An exposed strand edge beside a helix poses two chemical problems at once: backbone groups need hydrogen-bond partners in register, and a mixed surface of greasy and polar side chains needs covering. The target here, a DUF2969 domain-containing protein, presents such a site to a nanobody (VHH).

Target sequence: MSKKLENIDIEVNELKGKNLPTWEVIIPNKKSIGLIEKVEGRYRATTSKTSNVLFANSLESSINDLLSYFTLHEK

Starting nanobody: QLQLVESGGGLVQAGGSMRLSCAASGSDSDDPDGWHRQAPGKQRELVAAIKDDSTAYDDSVKGRFTISRDNTKNTVYLQMNSLKVEDTAVYYCARYWVSNLRISIYWGQGTQVTVSS

The two are predicted to dock like this:
Amino acid sequence: MSKKLENIDIEVNELKGKNLPTWEVIIPNKKSIGLIEKVEGRYRATTSKTSNVLFANSLESSINDLLSYFTLHEK
Amino acid sequence: QLQLVESGGGLVQAGGSMRLSCAASGSDSDDPDGWHRQAPGKQRELVAAIKDDSTAYDDSVKGRFTISRDNTKNTVYLQMNSLKVEDTAVYYCARYWVSNLRISIYWGQGTQVTVSS
């Protein structure tokens, strides 16, 4: 028995009261892994721990970029 | 079924080199693949990862370790050079994928690397 599957479910919440459309990406226990802002037709993701910036052309791509960054750099 | 088979670990003197291999039975080479390690009394930490044309390394191993992939064999390698005693750990291969707001991680069984001074 050489394998272990681990699953982490993610929440994406839109934040109200922001100057730009903004979403927060959260893992269990309410830990934020980043924010996504819509800026001039693009999506700007900022990682919570390292404040790295990733750009994407859709919200879905931006979420996937944050999750991939988290798995490669912070898991 | 997905299987990760690690090989190449063992005992090596400080300053030496070692190459780890991880053979995966997955069909999609676009998924992230990585190497992690866990030393006694420490948390498992990322060592190196490879996705498409991009690689990432922990600062403690940059310039000494190289991750690479052979897509014809579904195999990821970790070349470790200029090994130090602090590199002693159990090394785990991992395969990642993201779908439906879920991160999935499949862990190998681990291979021991021991660096003696």

All structures and changes in binding described here are predictions, not measurements. Residues are numbered sequentially along each chain, without an antibody numbering scheme.

In the starting model, the nanobody's CDR3 runs along the target strand, with binder L101, I103, I105 and framework W107 making backbone hydrogen bonds to target I10, I8, E6 and K4, respectively. Binder L46, A49, Y96 and V98 lie against the helix. Each candidate mutates the parent sequence, the best design so far, and is compared with it. Residues belong to the binder unless identified as the target's.

## Candidate 1: R102Y/S104T

With R102Y/S104T in CDR3, computed binding goes down sharply. In the parent sequence, R102 forms a salt bridge with target D9 and S104 hydrogen-bonds to target N7. Tyrosine removes the charge and threonine adds a branch near the backbone, but the variant has no reliable modelled pose to show which matters.

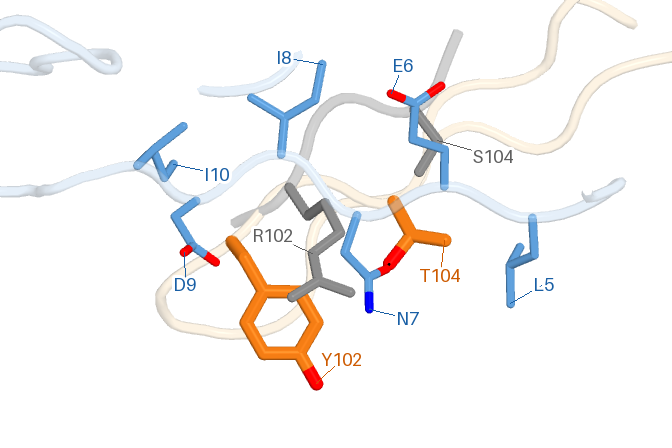
R102Y/S104T beside target N7, I8 and D9, with old side chains in gray, new ones in orange and target residues in blue. Only one of the repeated predictions is pictured each time, with dashes for its possible hydrogen bonds; only those that persist from model to model count as bonds in the text.

## Candidate 2: L101Y/S104G/I105P/Y106N

Computed binding goes far down with L101Y/S104G/I105P/Y106N, and the complex cannot be placed with confidence. All these positions line the target strand, where I105 pairs with the backbone of target E6. Proline has no amide hydrogen to donate, so broken pairing is a plausible cause. Glycine's flexibility and the loss of the Y106 ring from target K4 and L5 could also contribute.

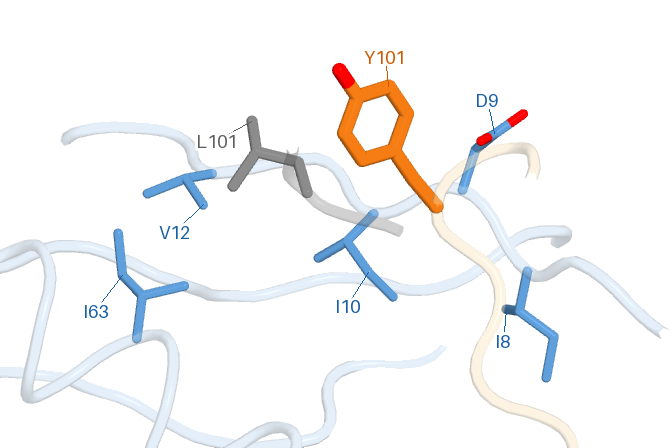
L101Y near target I10, V12 and I63, with the variant laid onto the parent's pose.

## Candidate 3: Y96L/I103V/I105D/Y106L

The CDR3 mutations Y96L/I103V/I105D/Y106L send computed binding steeply down, leaving no dependable pose. The parent's I103 nestles among target I10, L67, F70 and T71, while I105 rests against target E6 and K75. Valine may underfill the first site, and aspartate may be repelled by target E6, but these effects cannot be separated from the loss of both tyrosines.

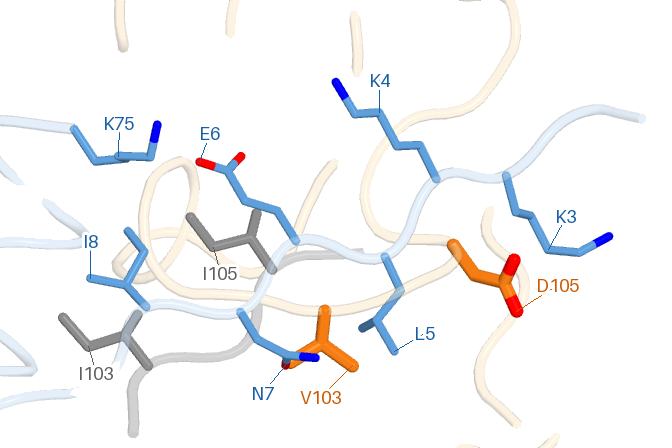
I103V/I105D superposed on the parent's pose, near target E6, I8 and K75.

## Candidate 4: D53G/S104F

For D53G/S104F, computed binding goes down and the pose becomes uncertain. D53, in CDR2, has no persistent target contact, whereas S104 hydrogen-bonds to target N7. A rigid phenyl ring may fit poorly beside the strand, or glycine may loosen CDR2.

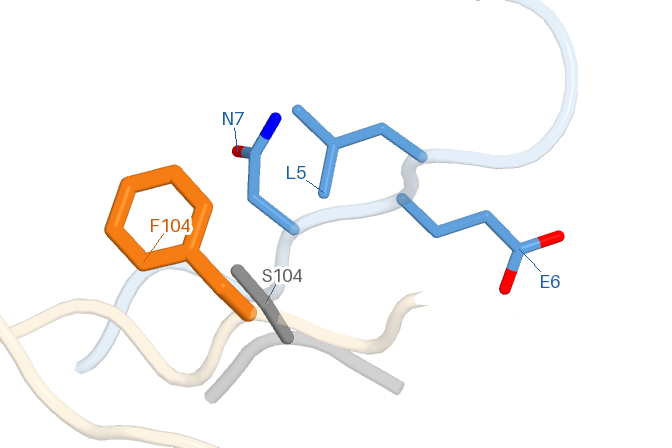
S104F beside target L5, E6 and N7.

## Candidate 5: V98F/L101Y

V98F/L101Y leaves computed binding about the same. On the helix, V98 reaches only target L67, while the larger F98 also covers target S68 and T71. Y101 keeps the backbone bond to target I10 but shifts its packing from target I10 and I63 to V12. Meanwhile W97 loses target L5 and I103 loses target F70 and T71, which may offset the gains. Neither mutation is kept.

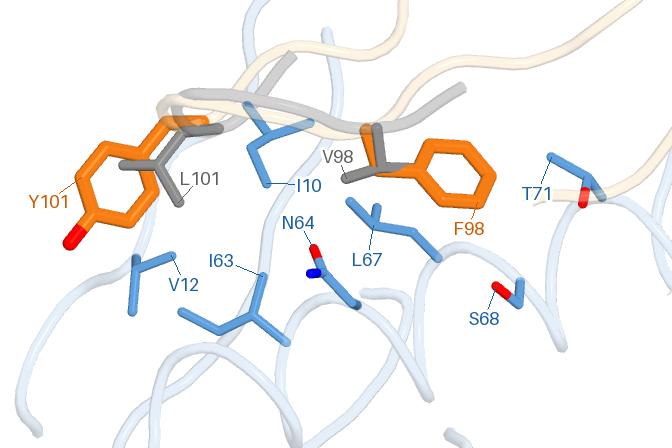
V98F/L101Y with target I10, V12, I63, L67, S68 and T71.

## Candidate 6: P32N/L101I

Computed binding holds roughly steady with P32N/L101I. In CDR1, P32 has no lasting contact and N32 only grazes target S68. I101 retains the backbone bond and packing with target I10, exchanging target I63 for V12, while W97, I103 and Y106 shed some packing. Position 101 appears to accept different hydrophobic shapes, but the parent sequence stays as it is.

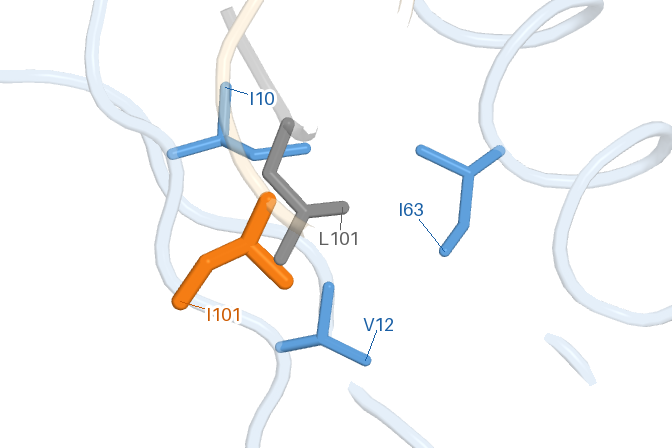
L101I among target I10, V12 and I63.

## Candidate 7: Y96L/I105L

Y96L/I105L takes computed binding a long way down, with no trustworthy pose. In the parent sequence, Y96 leans on target T71 and I105 on target E6 and K75. Both replacements are hydrophobic, which suggests that shape matters: leucine lacks tyrosine's flat ring and isoleucine's strand-favoring beta branch. Either loss could be responsible.

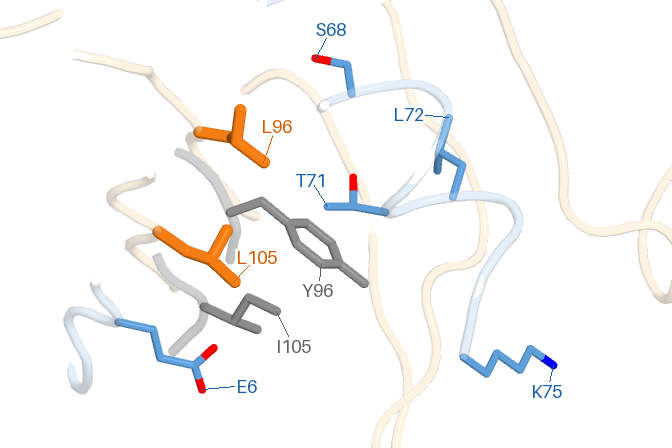
Y96L/I105L near target E6, T71, L72 and K75.

## Candidate 8: P32V/R102Q

After P32V/R102Q, computed binding is essentially unchanged. Q102 still lies against target N7 and replaces the salt bridge to target D9 with a hydrogen bond. V32 reaches target L72, as does A56. The positive charge at 102 therefore seems dispensable here, although the added helix packing could mask a cost. The pair is not carried forward.

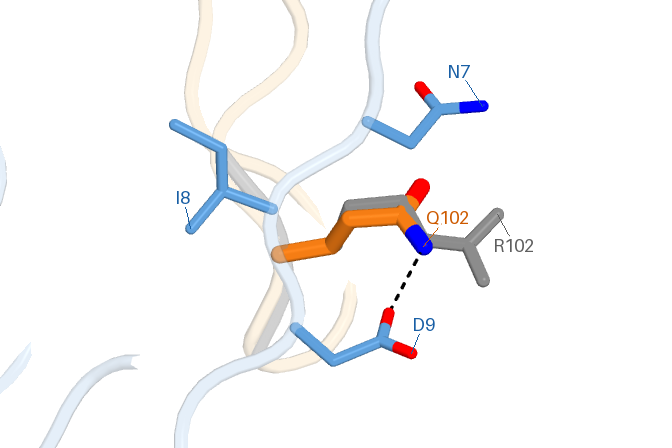
R102Q beside target N7, I8 and D9.

## Candidate 9: P32L/A56E/S104V/Y106S

Spanning all three CDRs, P32L/A56E/S104V/Y106S brings computed binding down and gives no settled pose. P32 and A56 have little contact to lose. Valine cannot reproduce the S104 hydrogen bond to target N7, and serine offers much less surface than Y106 lays against target K4 and L5. Poorer strand contact is one possible explanation, and crowding by the larger residues at 32 and 56 is another.

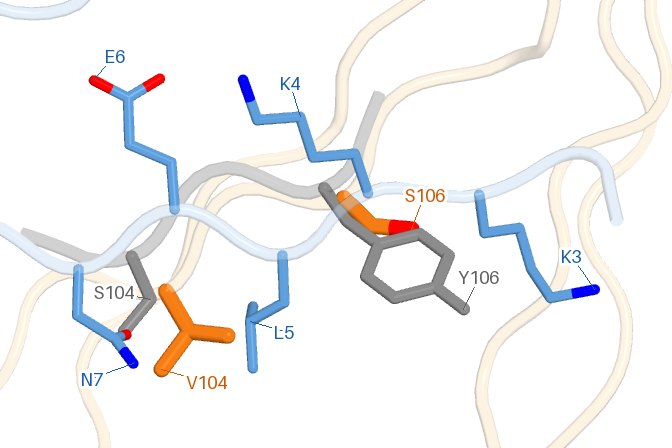
S104V/Y106S laid onto the parent's pose, alongside target K4, L5, E6 and N7.

## Candidate 10: W97V/V98F/N100G/S104L

There is little change in computed binding with W97V/V98F/N100G/S104L. F98 extends beyond target L67 to N64, S68 and T71, and binder P32, K51 and A56 gain helix contacts. L104 trades the hydrogen bond to target N7 for packing, and G100 just brushes target I10. Against that, V97 gives up target L5, and I103 and Y106 lose some packing. The exchanges seem to cancel, and the starting design remains the parent sequence.

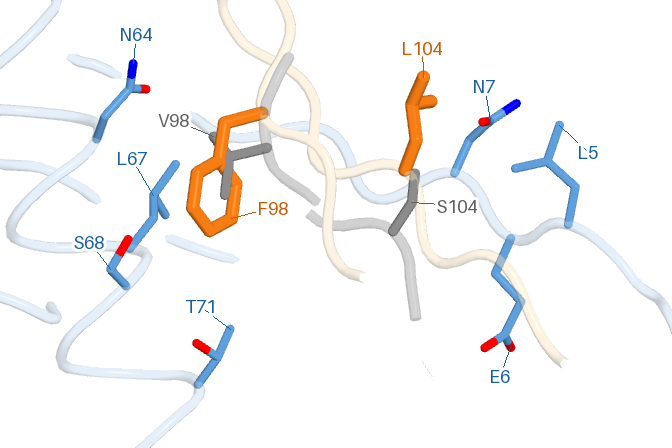
V98F/S104L with target N7, N64, L67, S68 and T71.

## Candidate 11: S104G/I105D

Computed binding goes down heavily with S104G/I105D, and no clear pose emerges. Glycine removes the side chain that bonds to target N7, while aspartate puts a negative charge where isoleucine lies against target E6 and K75. Both are poor strand formers, so the pair may undermine the extended backbone needed for pairing.

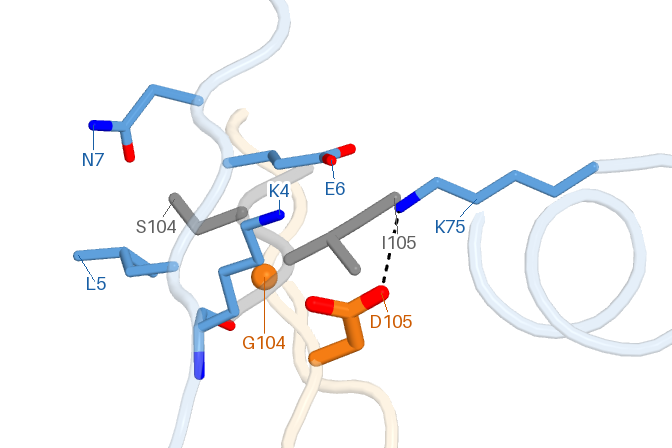
S104G/I105D near target E6, N7 and K75.

## Candidate 12: D28I/A56G/V98F/S104L

With D28I/A56G/V98F/S104L, computed binding goes up, and this becomes the parent sequence. F98 adds target N64 and S68 to the existing contact with target L67, and L104 rests against target N7 in place of serine's hydrogen bond. P32 and K51 settle onto the helix, although W97, R102 and I103 lose some packing.

V98F/S104L also appears in candidate 10 without a gain, so the accompanying mutations evidently matter. The contacts do not show how: position 28 has no steady contact before or after, and G56 only skims target L72 and H73.

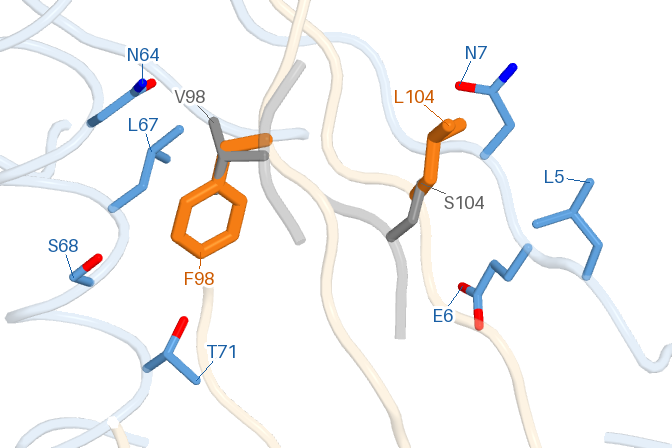
V98F/S104L shown against target N7, N64, L67 and S68.

## Candidate 13: A49I/S54T/T55V/I103T

A49I/S54T/T55V/I103T drives computed binding far down, and the pose is unresolved. In CDR2, A49 sits against target T71 and L72, while S54 and T55 make only glancing contact. I103 fits among target I8, I10 and L67. Threonine would bring a hydroxyl into that greasy cluster, and isoleucine at 49 may crowd the helix.

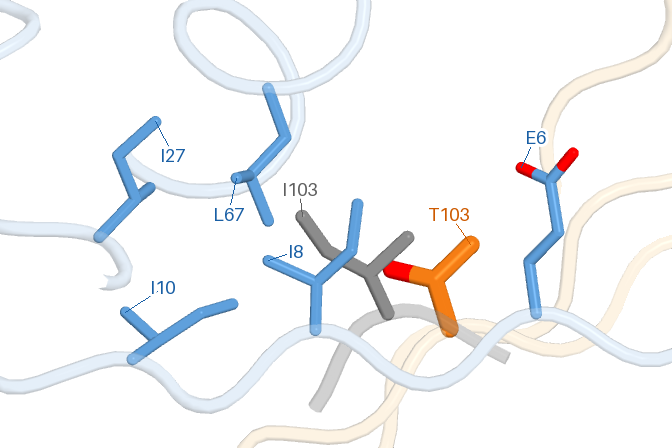
I103T among target I8, I10, I27 and L67.

## Candidate 14: S54E/L101Y

Computed binding goes up with S54E/L101Y, and both mutations join the parent sequence. Where S54 hardly reaches target L72, the longer E54 lies along target L72 and H73 and hydrogen-bonds to the histidine. Y101 preserves the backbone bond to target I10 while moving its packing to target V12 and I63. N100 gains a backbone hydrogen bond to target E60, and P32 loses target L72. Since L101Y brings no net gain in candidate 5, E54 is a plausible contributor, but its effect is not isolated.

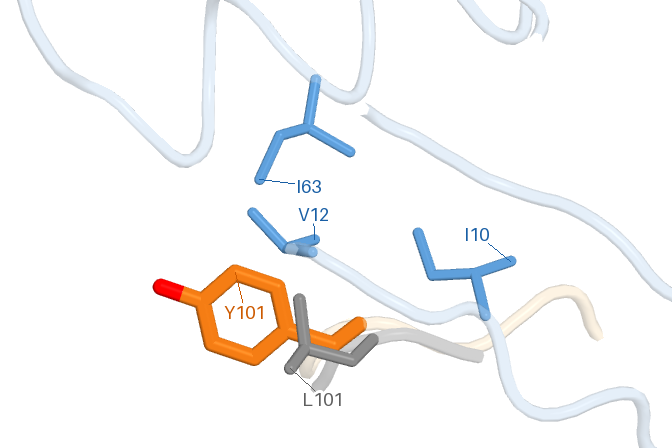
L101Y beside target I10, V12 and I63.

## Candidate 15: D31G/F98V

D31G/F98V, which restores the original residue at 98, sends computed binding sharply down. V98 touches target I63, N64 and L67 but lacks the ring's contact with target S68, and G31 loses aspartate's faint contact with that same serine. E54 loses its packing on target L72 and its bond to target H73, and P32 leaves target T71, despite new helix contacts from L46 and K51. In this background, F98 may help seat the other loops, though added flexibility at 31 could also be responsible.

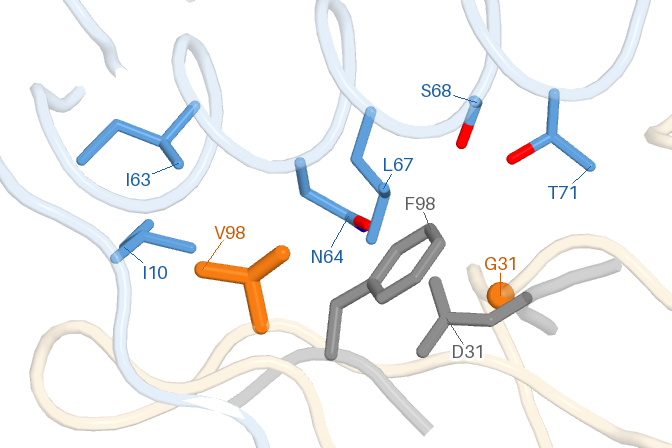
D31G/F98V with target I63, N64, L67, S68 and T71.

## Candidate 16: D30G/P32V

The CDR1 pair D30G/P32V moves computed binding up and is carried forward. Direct contacts do not explain this: position 30 has no stable contact either way, and V32 touches target S68 and T71 more lightly than proline does. Elsewhere, L46 meets target T71, K51 hydrogen-bonds to target S68, and the F98 backbone bonds to target N64. A more pliable CDR1 may let its neighbors settle against the helix, although P32V brings no net gain in candidate 8.

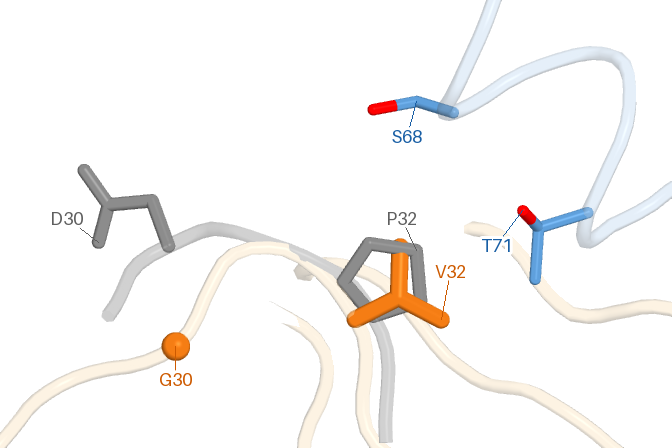
D30G/P32V near target S68 and T71.

## Candidate 17: A49I/I50Q

With A49I/I50Q in CDR2, computed binding goes down steeply, and no convincing pose remains. The parent's A49 lies against target L72, which I50 only brushes. A49I also features in the large drop of candidate 13, suggesting limited room at 49, but a polar glutamine at 50 could instead disturb the nanobody's own packing.

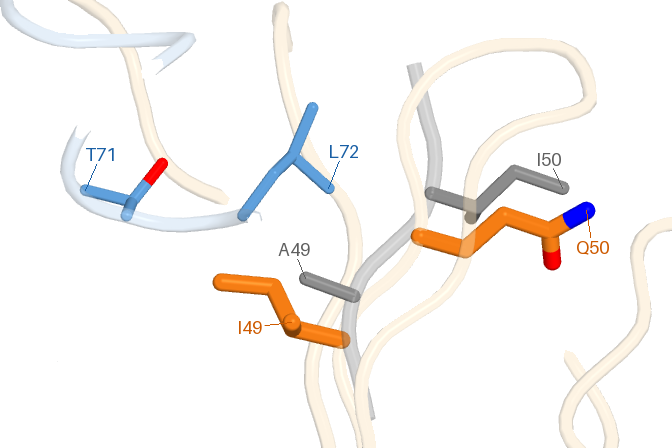
A49I/I50Q beside target T71 and L72.

## The resulting design

The best design is candidate 16, whose computed binding is far above that of the start. It carries D28I/D30G/P32V/S54E/A56G/V98F/L101Y/S104L, and its interface is predicted with confidence.

Final sequence: QLQLVESGGGLVQAGGSMRLSCAASGSISGDVDGWHRQAPGKQRELVAAIKDDETGYDDSVKGRFTISRDNTKNTVYLQMNSLKVEDTAVYYCARYWFSNYRILIYWGQGTQVTVSS

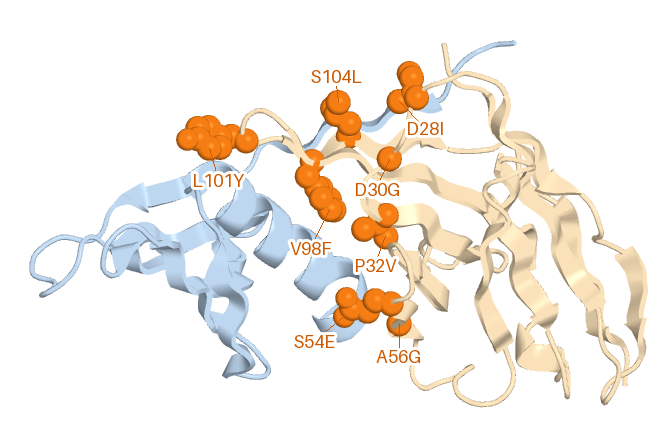
The whole final complex, with the target in pale blue, the binder in pale orange and side chains that differ from the start as orange spheres.

## What this target wants

The predictions favor an extended CDR3 whose backbone at 101, 103 and 105, continuing into framework 107, pairs with target I10, I8, E6 and K4. Isoleucine suits both 103, against target I8, I10 and L67, and 105, against target E6. The best design also keeps aromatic Y106 and W107 along the target's N-terminal stretch. There is more latitude at 101, which accepts leucine, isoleucine or tyrosine, at 102, which accepts arginine or glutamine, and at 104, which accepts serine or leucine.

On the helix, the favored arrangement combines F98 over target L67 and S68, Y96 and L46 on target T71, and a small A49 against target L72. Long polar side chains complete it, with K51 bonding to target S68 and E54 to target H73.

The predictions argue against proline, aspartate or even leucine at 105, smaller or polar residues at 103, added bulk at 49, and removal of the rings at 96, 106 or, once the helix contacts are established, 98. Glycine, threonine, valine and phenylalanine at 104 appear only in candidates whose computed binding goes down. Because every candidate combines mutations, these preferences are inferences, and the best supported is to preserve the strand pairing while extending contact along the helix.